The target is a DUF4251 domain-containing protein from Flavobacteriales, and the binder is a 65-residue minibinder of three helices.

Target sequence: MKKSKMLILFLLCFTVSIGFSQEKTRRQIKAEQKIQKQKEVEKLIDSREFQFVARNSNSQSFRMIDLTLNPNFVKFKPDFIKSDMPFFGRGYSGLGYTSDTGLKFEGKPEKYNTKLSNKEYQIKVSVKGQNDFFDLTLLVSFDGSGILTINSNNRAPITYFGEIMPIKEDKKE
Starting binder: DEEEREMKEFALKYGKKKEFEMAIRLLKALVKEYPDNPDYREELRRIERYFKKYYKELKRREEEQ

A model of the two together, with the target as the first chain:
Amino acid sequence: MKKSKMLILFLLCFTVSIGFSQEKTRRQIKAEQKIQKQKEVEKLIDSREFQFVARNSNSQSFRMIDLTLNPNFVKFKPDFIKSDMPFFGRGYSGLGYTSDTGLKFEGKPEKYNTKLSNKEYQIKVSVKGQNDFFDLTLLVSFDGSGILTINSNNRAPITYFGEIMPIKEDKKE
Amino acid sequence: DEEEREMKEFALKYGKKKEFEMAIRLLKALVKEYPDNPDYREELRRIERYFKKYYKELKRREEEQ
């Protein structure tokens, strides 16, 4: 039956095409998603308008501390930087264990520098607070994961683990 | 879904391998840039110790599968 054999051949060609398309599409989709994410991250960094949101911090007691229940951000804008990060560590003279023990500061960015090395963006900036200078070093991978170290004269350095994302208008929950 | 949930909980408790590697690179650069600041060197040591602990726990969970 010529029609039956021709129909079977079309079905085989169709199923093979679907198989190849499915495999290539899955692998191609993953690769495109990584490239798209990298472009989104680069756009955020180039705009100088993004936030770092911390998920964890390494304490001096060798424990990862979950930060998701606290104010846990550093907002970067071209004309100012605002931090509301919890602090878990050694405070130096003049710091108490009050509501002001966090890394809460706001100021104009100074010496803002970005470089790309080893598939990672490094951002370095200083911010003058009221009585302190804060040195921020942020390392961002292509997928938006970030490591932020904040150093100041009044505290031991602290490292936060999190990610960068667009600035949200409101963080109320 | 179950595996994704377990990895998320692990990352919250122990962190992620990639993030520890990034932190070590960052802190090594800071130690090199500020060799007279012992606090960066101490922070690097703390992160390296915790990464060793993370790696031991990750291996333990992999062997239990």

The site is mostly β-strand. Leu139, Val140, Ile147 and Phe161 give it a greasy centre, Phe62 and Met64 add a second apolar area, and charged residues (Arg55, Arg63, Glu120, Lys124, Asp143) are spread among them. In the starting model, binder helix 2 covered the centre with Met22, Ala23 and Leu26, while its Lys18, Glu19, Arg25 and Glu33 each paired with a target residue of opposite charge. Helix 3 reached the Phe62 side and the loop at Pro157. Every structure and every effect on binding described here came out of a prediction model, not a laboratory test.

For E19N together with Y40F, the model expected binding to fall a long way. Binder Glu19, on helix 2, had formed a salt bridge with Arg55 and lain against Ile147 and Phe161; Asn19 touched these only lightly. On helix 3, Tyr40 gave up its hydrogen bond to Asn151 as Phe but stayed against Asn151 and Pro157. Losing a negative charge opposite Arg55 probably hurt, though the pair cannot be separated. The starting design remained the incumbent.

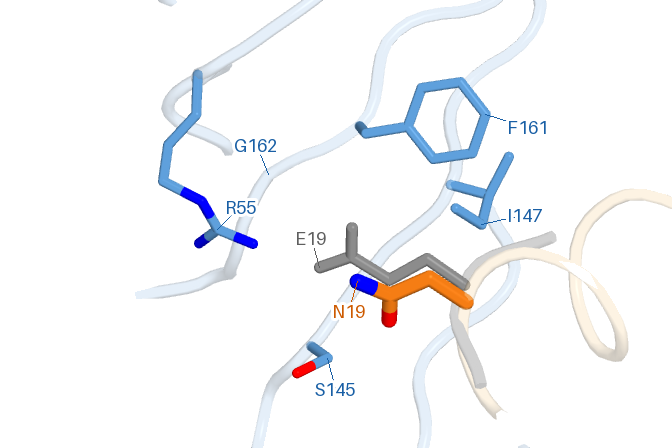
Close-up of E19N, with the old side chain gray, the new one orange and target residues Arg55, Ser145, Ile147, Phe161 and Gly162 blue. The close-ups each come from a single predicted structure, whose polar contacts are dashed; some don't hold up in repeat predictions, and the text doesn't count them.

Next candidate, A23S with Y34W, binder against the target: a large predicted regression from the incumbent. Ala23, on helix 2, had sat against Ile147 and Phe161, while Tyr34, in a loop, had only brushed Lys124. The model could not place the new complex with confidence, so there were no new contacts to read. A polar hydroxyl against two apolar side chains may have contributed, but Y34W came along with it. The incumbent stood.

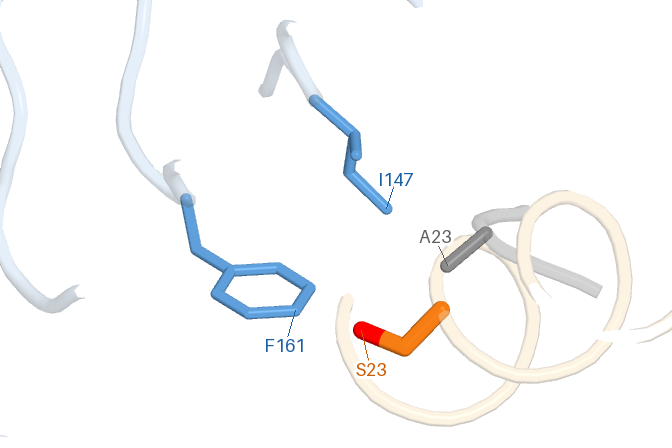
Close-up of A23S, with target residues Ile147 and Phe161.

Consider R25L with K53Y, a pair predicted to worsen binding severely. Arg25, on helix 2, had formed a salt bridge with Glu120; Lys53, on helix 3, had grazed Phe62. Again no trustworthy pose emerged. Leucine cannot answer the charge of Glu120, which is a likely part of the problem, though the share owed to K53Y is unknown. The incumbent was kept.

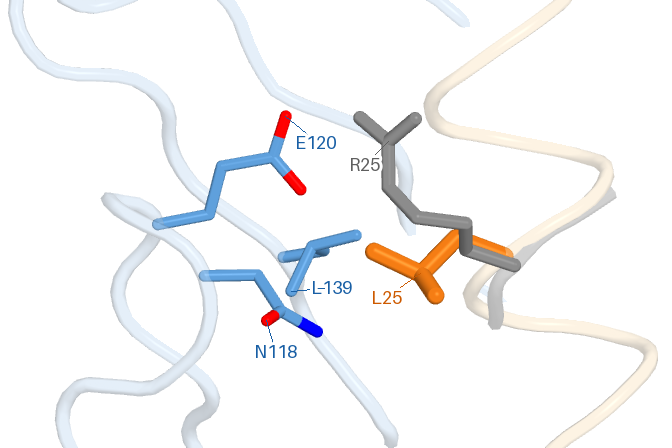
Close-up of R25L, with target residues Asn118, Glu120 and Leu139.

For E9R with E43Q, the model expected binding to rise. Residue 9, on helix 1, had no steady contact with the target before or after. On helix 3, Gln43 kept the hydrogen bond Glu43 had made to Thr159 and also lay against Phe62. The binder shifted too: Glu6 gained a salt bridge with Arg63, Met7 reached Met64 and Phe10 reached Asn56, while Phe20, Tyr40 and Ile47 each lost a contact. The new helix 1 contacts may account for the gain, but neither substitution can claim it alone. Both were carried forward in the new incumbent.

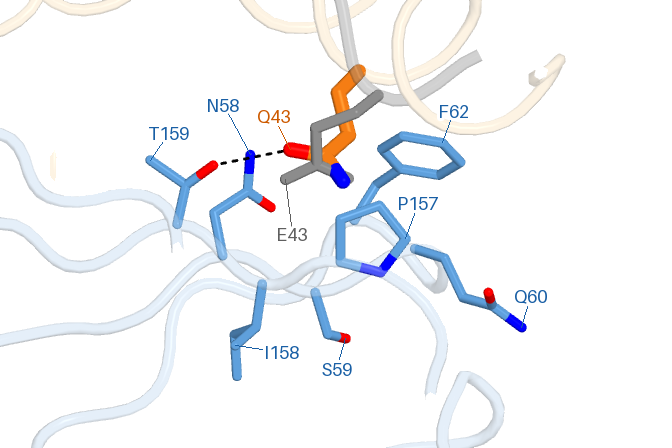
Close-up of E43Q, with target residues Asn58, Ser59, Gln60, Phe62, Pro157, Ile158 and Thr159.

Next candidate, L30Y, binder against the target: a predicted regression from the incumbent. Leu30, near the end of helix 2, had rested on Thr149. Tyr30 stayed there and added hydrogen bonds to Thr137 and Asn151, and Lys16 picked up a salt bridge with Asp143. However, the pose moved, and Glu6, Met7 and Phe10 lost their contacts with Arg63, Met64 and Asn56. The bulkier side chain was perhaps accommodated only at helix 1's expense. Leu30 was retained.

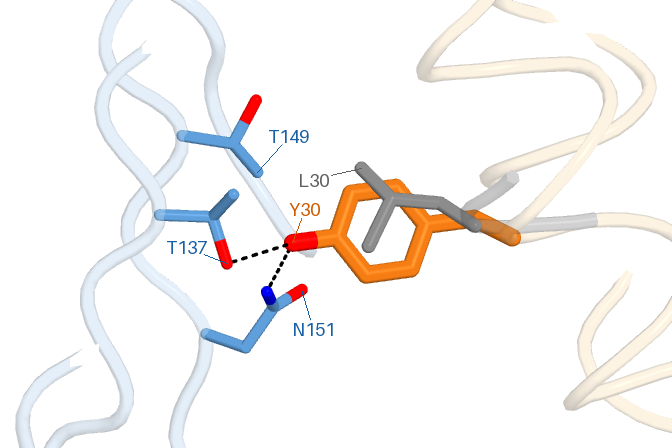
Close-up of L30Y, with target residues Thr137, Thr149 and Asn151.

Consider K18H, which was predicted to leave binding about where it was. Lys18, on helix 2, had formed a salt bridge with Asp143; His18 made a hydrogen bond to the same residue. Keeping a polar partner for Asp143 was apparently enough to hold the level. With no gain to show, the substitution was not adopted.

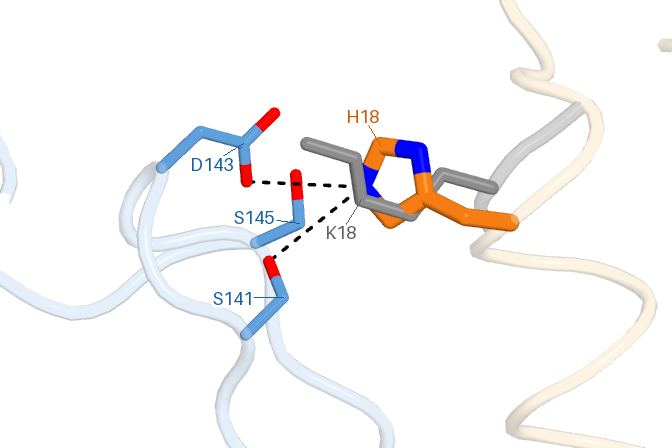
Close-up of K18H, with target residues Ser141, Asp143 and Ser145.

For E33M with Q43A, the model expected binding to fall sharply. Glu33, on helix 2, had formed a salt bridge with Lys124; Met33 lay against Gln122, Lys124, Thr137 and Leu139 instead. On helix 3, Ala43 lost both Phe62 and the hydrogen bond to Thr159, keeping only a faint touch on Asn58. The pose shifted, and Lys18 came away from Asp143. The loss of polar and charged pairings probably outweighed the added apolar contact, with the blame shared between the two. The incumbent was unchanged.

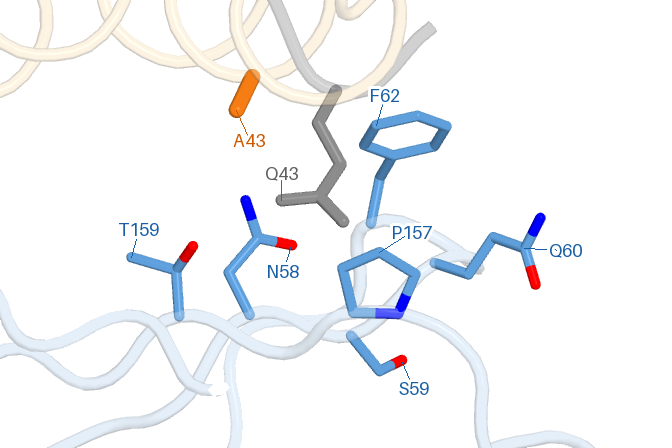
Close-up of Q43A, with target residues Asn58, Ser59, Gln60, Phe62, Pro157 and Thr159.

Next candidate, E2M with L26F, binder against the target: a large predicted regression from the incumbent. Glu2, on helix 1, had held Arg63 in a salt bridge, and Met2 found no steady contact. Leu26, in the middle of helix 2, had sat against Thr137, Leu139 and Ile147; Phe26 kept the first two but exchanged Ile147 for Thr149. A lost charge pair and a larger ring in the centre are both plausible causes, and the pair does not separate them. Neither was adopted.

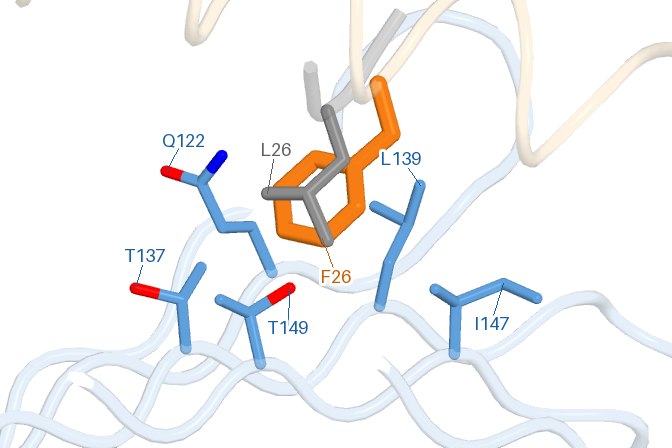
Close-up of L26F, with target residues Gln122, Thr137, Leu139, Ile147 and Thr149.

Consider A23M, a lone substitution predicted to worsen binding severely. Ala23 had touched Ile147 and Phe161. Met23 held on to Phe161 and gained Asn58 and Thr159, but lost Ile147, and elsewhere Glu6, Lys18 and Gln43 lost contacts with Arg63, Asp143 and Phe62. The longer side chain was probably too big for the space. Ala23 stayed.

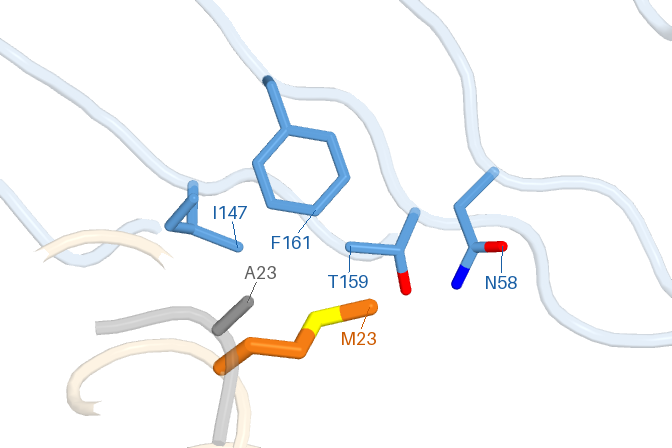
Close-up of A23M, with target residues Asn58, Ile147, Thr159 and Phe161.

For E19Q with R46M, the model expected binding to fall. Gln19 replaced the salt bridge to Arg55 with a hydrogen bond, and added others to the backbone of Gly146 and Gly162. On helix 3, Met46 kept Arg46's contact with Phe62 and gained Gln60. The pose shifted, and Glu6, Met7 and Phe10 lost their helix 1 contacts. Glutamine is neutral, so a weaker hold on Arg55 may be part of the answer. The incumbent was retained.

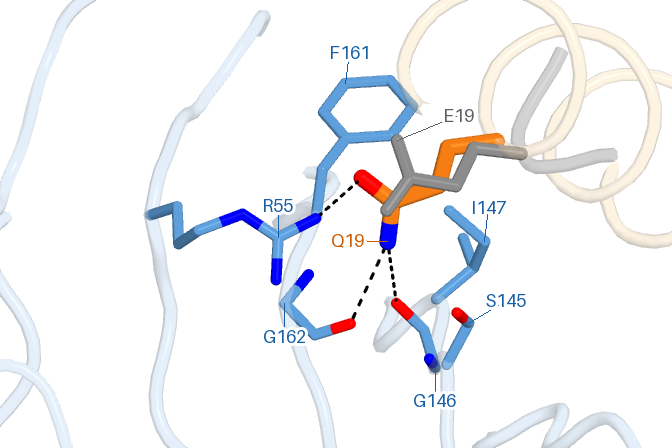
Close-up of E19Q, with target residues Arg55, Ser145, Gly146, Ile147, Phe161 and Gly162.

Next candidate, A23E, binder against the target: a large predicted regression from the incumbent. This put a long, charged side chain where Ala23 had faced Ile147 and Phe161, and the model no longer gave a reliable pose. A charge set against apolar neighbours is the likely reason. Ala23 stayed once more.

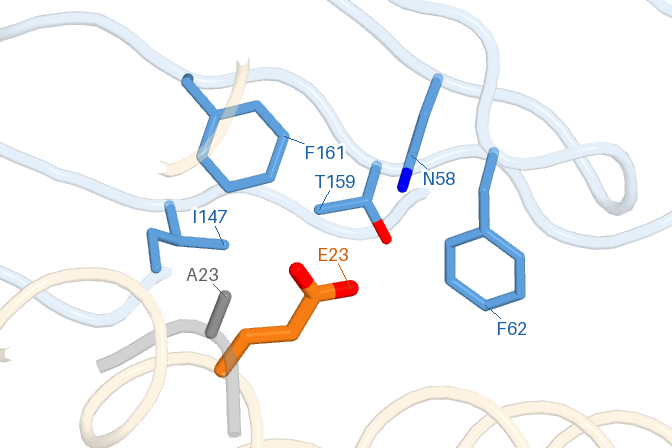
Close-up of A23E, with target residues Asn58, Phe62, Ile147, Thr159 and Phe161.

Consider E42S with R46M, a pair predicted to worsen binding. Both positions are on helix 3, and both had lain against Phe62. Ser42 lost the target, whereas Met46 kept Phe62 and added Ser59 and Gln60. The pose shifted, with contacts gained by Tyr40, Gln43 and Ile47 but lost by Glu6, Met7 and Phe10. The short serine could not replace glutamate's contact, which may have mattered. Neither substitution was kept.

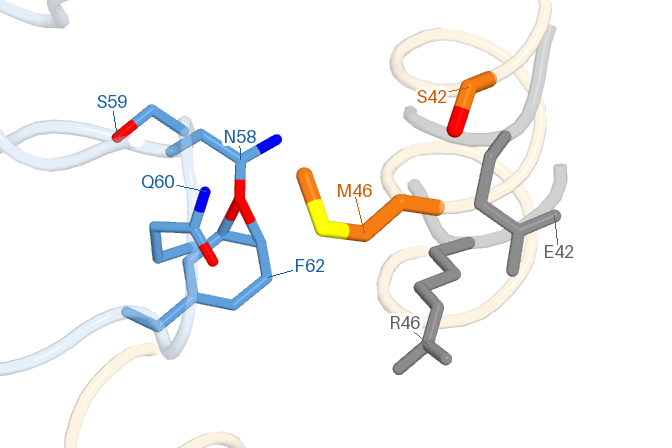
Close-up of R46M and E42S, with target residues Asn58, Ser59, Gln60 and Phe62.

For M22R, the model expected binding to fall a long way. Met22, on helix 2, had covered Leu139, Val140, Ser141, Ser145 and Ile147. With arginine there, no dependable pose was found. A positive charge placed over a largely apolar patch is the probable cause. Met22 was retained.

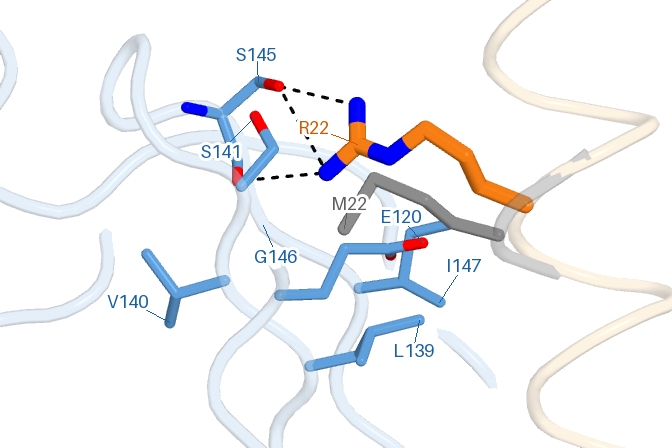
Close-up of M22R, with target residues Glu120, Leu139, Val140, Ser141, Ser145, Gly146 and Ile147.

Next candidate, E6S, binder against the target: a predicted improvement on the incumbent. Glu6, on helix 1, had formed a salt bridge with Arg63. Ser6 gave that up for a hydrogen bond to the backbone of Met64. Glu2 still paired with Arg63, which may have made the loss cheap; the contacts do not explain why binding should improve. As the only substitution, E6S takes the credit, and it joined the incumbent.

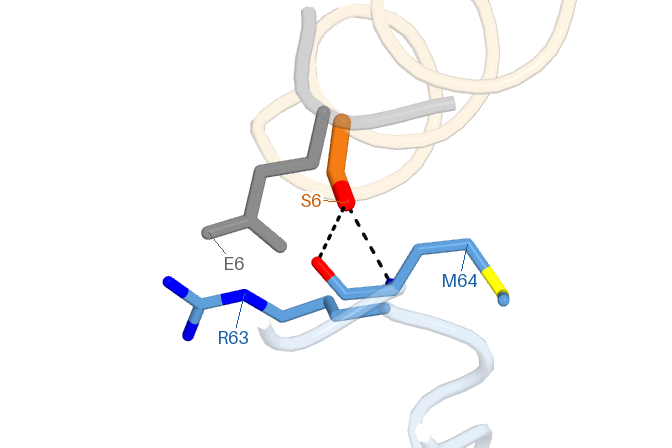
Close-up of E6S, with target residues Arg63 and Met64.

Consider L26V, which was predicted to worsen binding severely. Leu26 had reached Thr137, Leu139 and Ile147, but Val26 managed only a light touch on Thr149. Valine is shorter, and it probably left the apolar centre underfilled. Leu26 stayed.

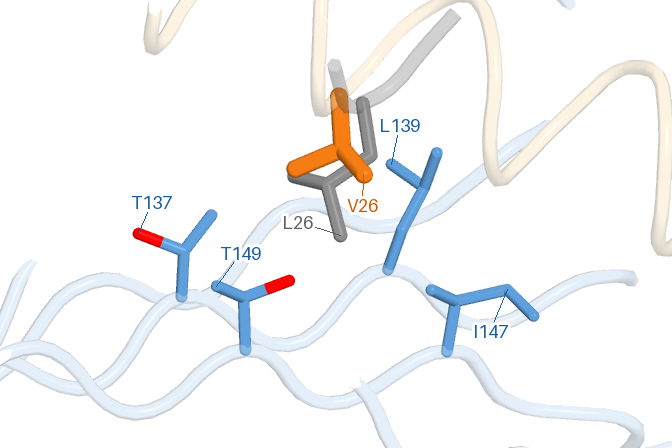
Close-up of L26V, with target residues Thr137, Leu139, Ile147 and Thr149.

For E3F, the model expected binding to fall. Glu3, near the start of helix 1, had lain against Phe62, yet Phe3 made no steady contact with the target. Glu2 also lost its salt bridge with Arg63, and Met7 and Ile47 came away from Phe62. The bulky aromatic ring seems not to have been accommodated. Glu3 was kept.

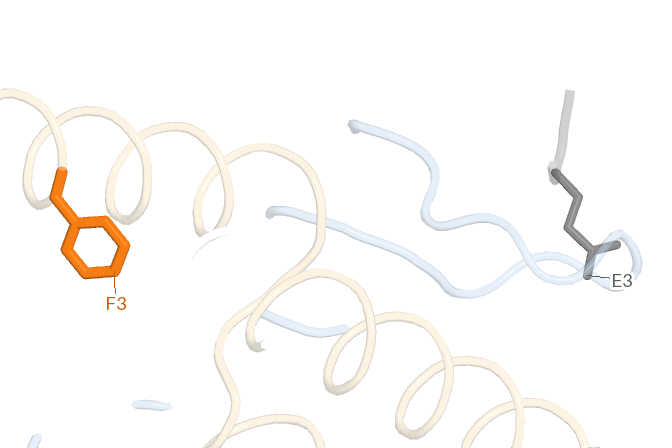
Close-up of E3F, the old binder laid onto the new pose, with no target residue close enough to be drawn.

Next candidate, Y14F with Y40F, binder against the target: predicted to be about level with the incumbent. Tyr14, on helix 1, had barely met Arg55, and Phe14 had no steady contact. Phe40 lost the hydrogen bond to Asn151 but lay against Thr149, Asn151 and Pro157. The added apolar contact may have offset the lost hydroxyl. The incumbent did not change.

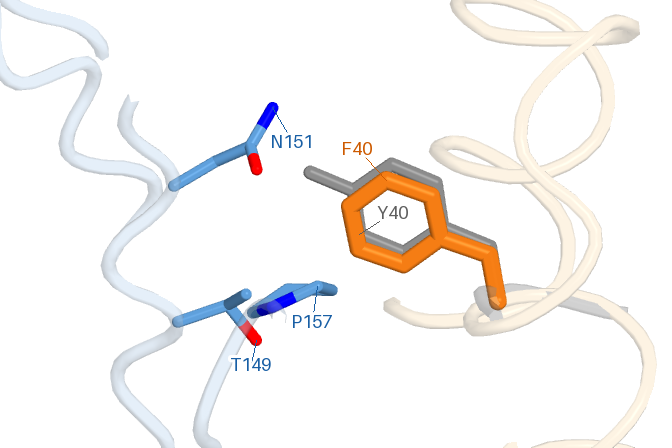
Close-up of Y40F, made alongside Y14F, with target residues Thr149, Asn151 and Pro157.

Consider Y40F with L58K, a pair predicted to worsen binding. Phe40 again traded its hydrogen bond for contact with Asn151 and Pro157. Residue 58, far along helix 3, had no steady contact either way. Glu2, Met7 and Lys18 lost contacts with Arg63, Met64 and Asp143. Since Y40F had just appeared in a level pair, it is hard to blame alone, and the contacts do not settle the matter. The incumbent stood.

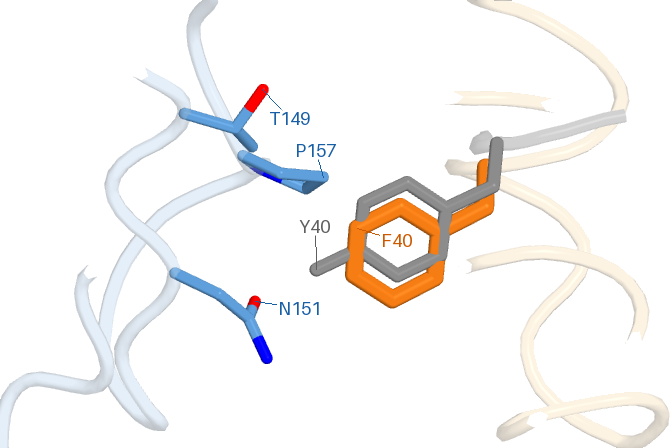
Close-up of Y40F, made alongside L58K, with target residues Thr149, Asn151 and Pro157.

The best design overall therefore carried E6S, E9R and E43Q, and was predicted to bind far better than the starting one.

Final binder: DEEERSMKRFALKYGKKKEFEMAIRLLKALVKEYPDNPDYREQLRRIERYFKKYYKELKRREEEQ

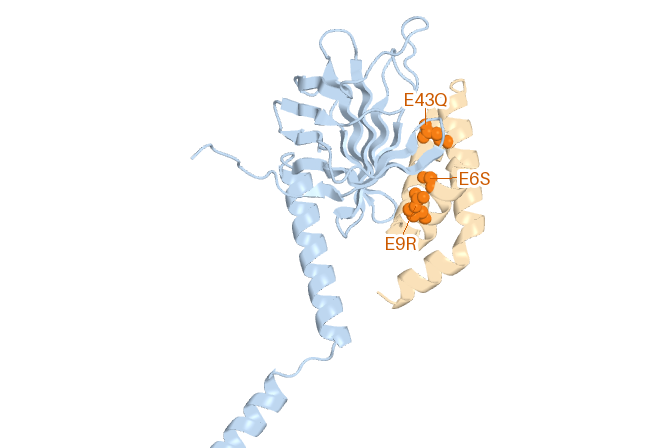
The whole final complex, target pale blue and binder pale orange, with the side chains that differ from the start as orange spheres.

What the predictions favor for this target is, first, a well-fitted apolar core on helix 2. Position 23 wants alanine: Met and Glu each failed badly alone, and Ser did so alongside Y34W. Position 26 wants leucine, since Val was too short and Phe fared badly in a pair. Position 22 wants an apolar side chain such as methionine, not arginine, and position 30 favors leucine over tyrosine despite tyrosine's extra hydrogen bonds.

Around that core, charges should be matched. Glu19 facing Arg55, Arg25 facing Glu120 and Glu33 facing Lys124 all look worth keeping, although each was replaced only in combination. Opposite Asp143, Lys and His were predicted to serve about equally well. Near Arg63, Glu2 appears useful, again on paired evidence, while Ser6 did better than Glu6.

On helix 3, a polar residue at 43 that can reach Thr159 is favored, with Gln part of an improving pair and Ala part of a failing one. Tyr40 could apparently become Phe at little cost, though its pairings gave mixed results. Arg46 is the safer choice, as Met appeared only in losing pairs. What to avoid is polar or oversized groups against Ile147 and Phe161, an aromatic at position 3, and judging a substitution by its own new contacts when the rest of the binder has shifted.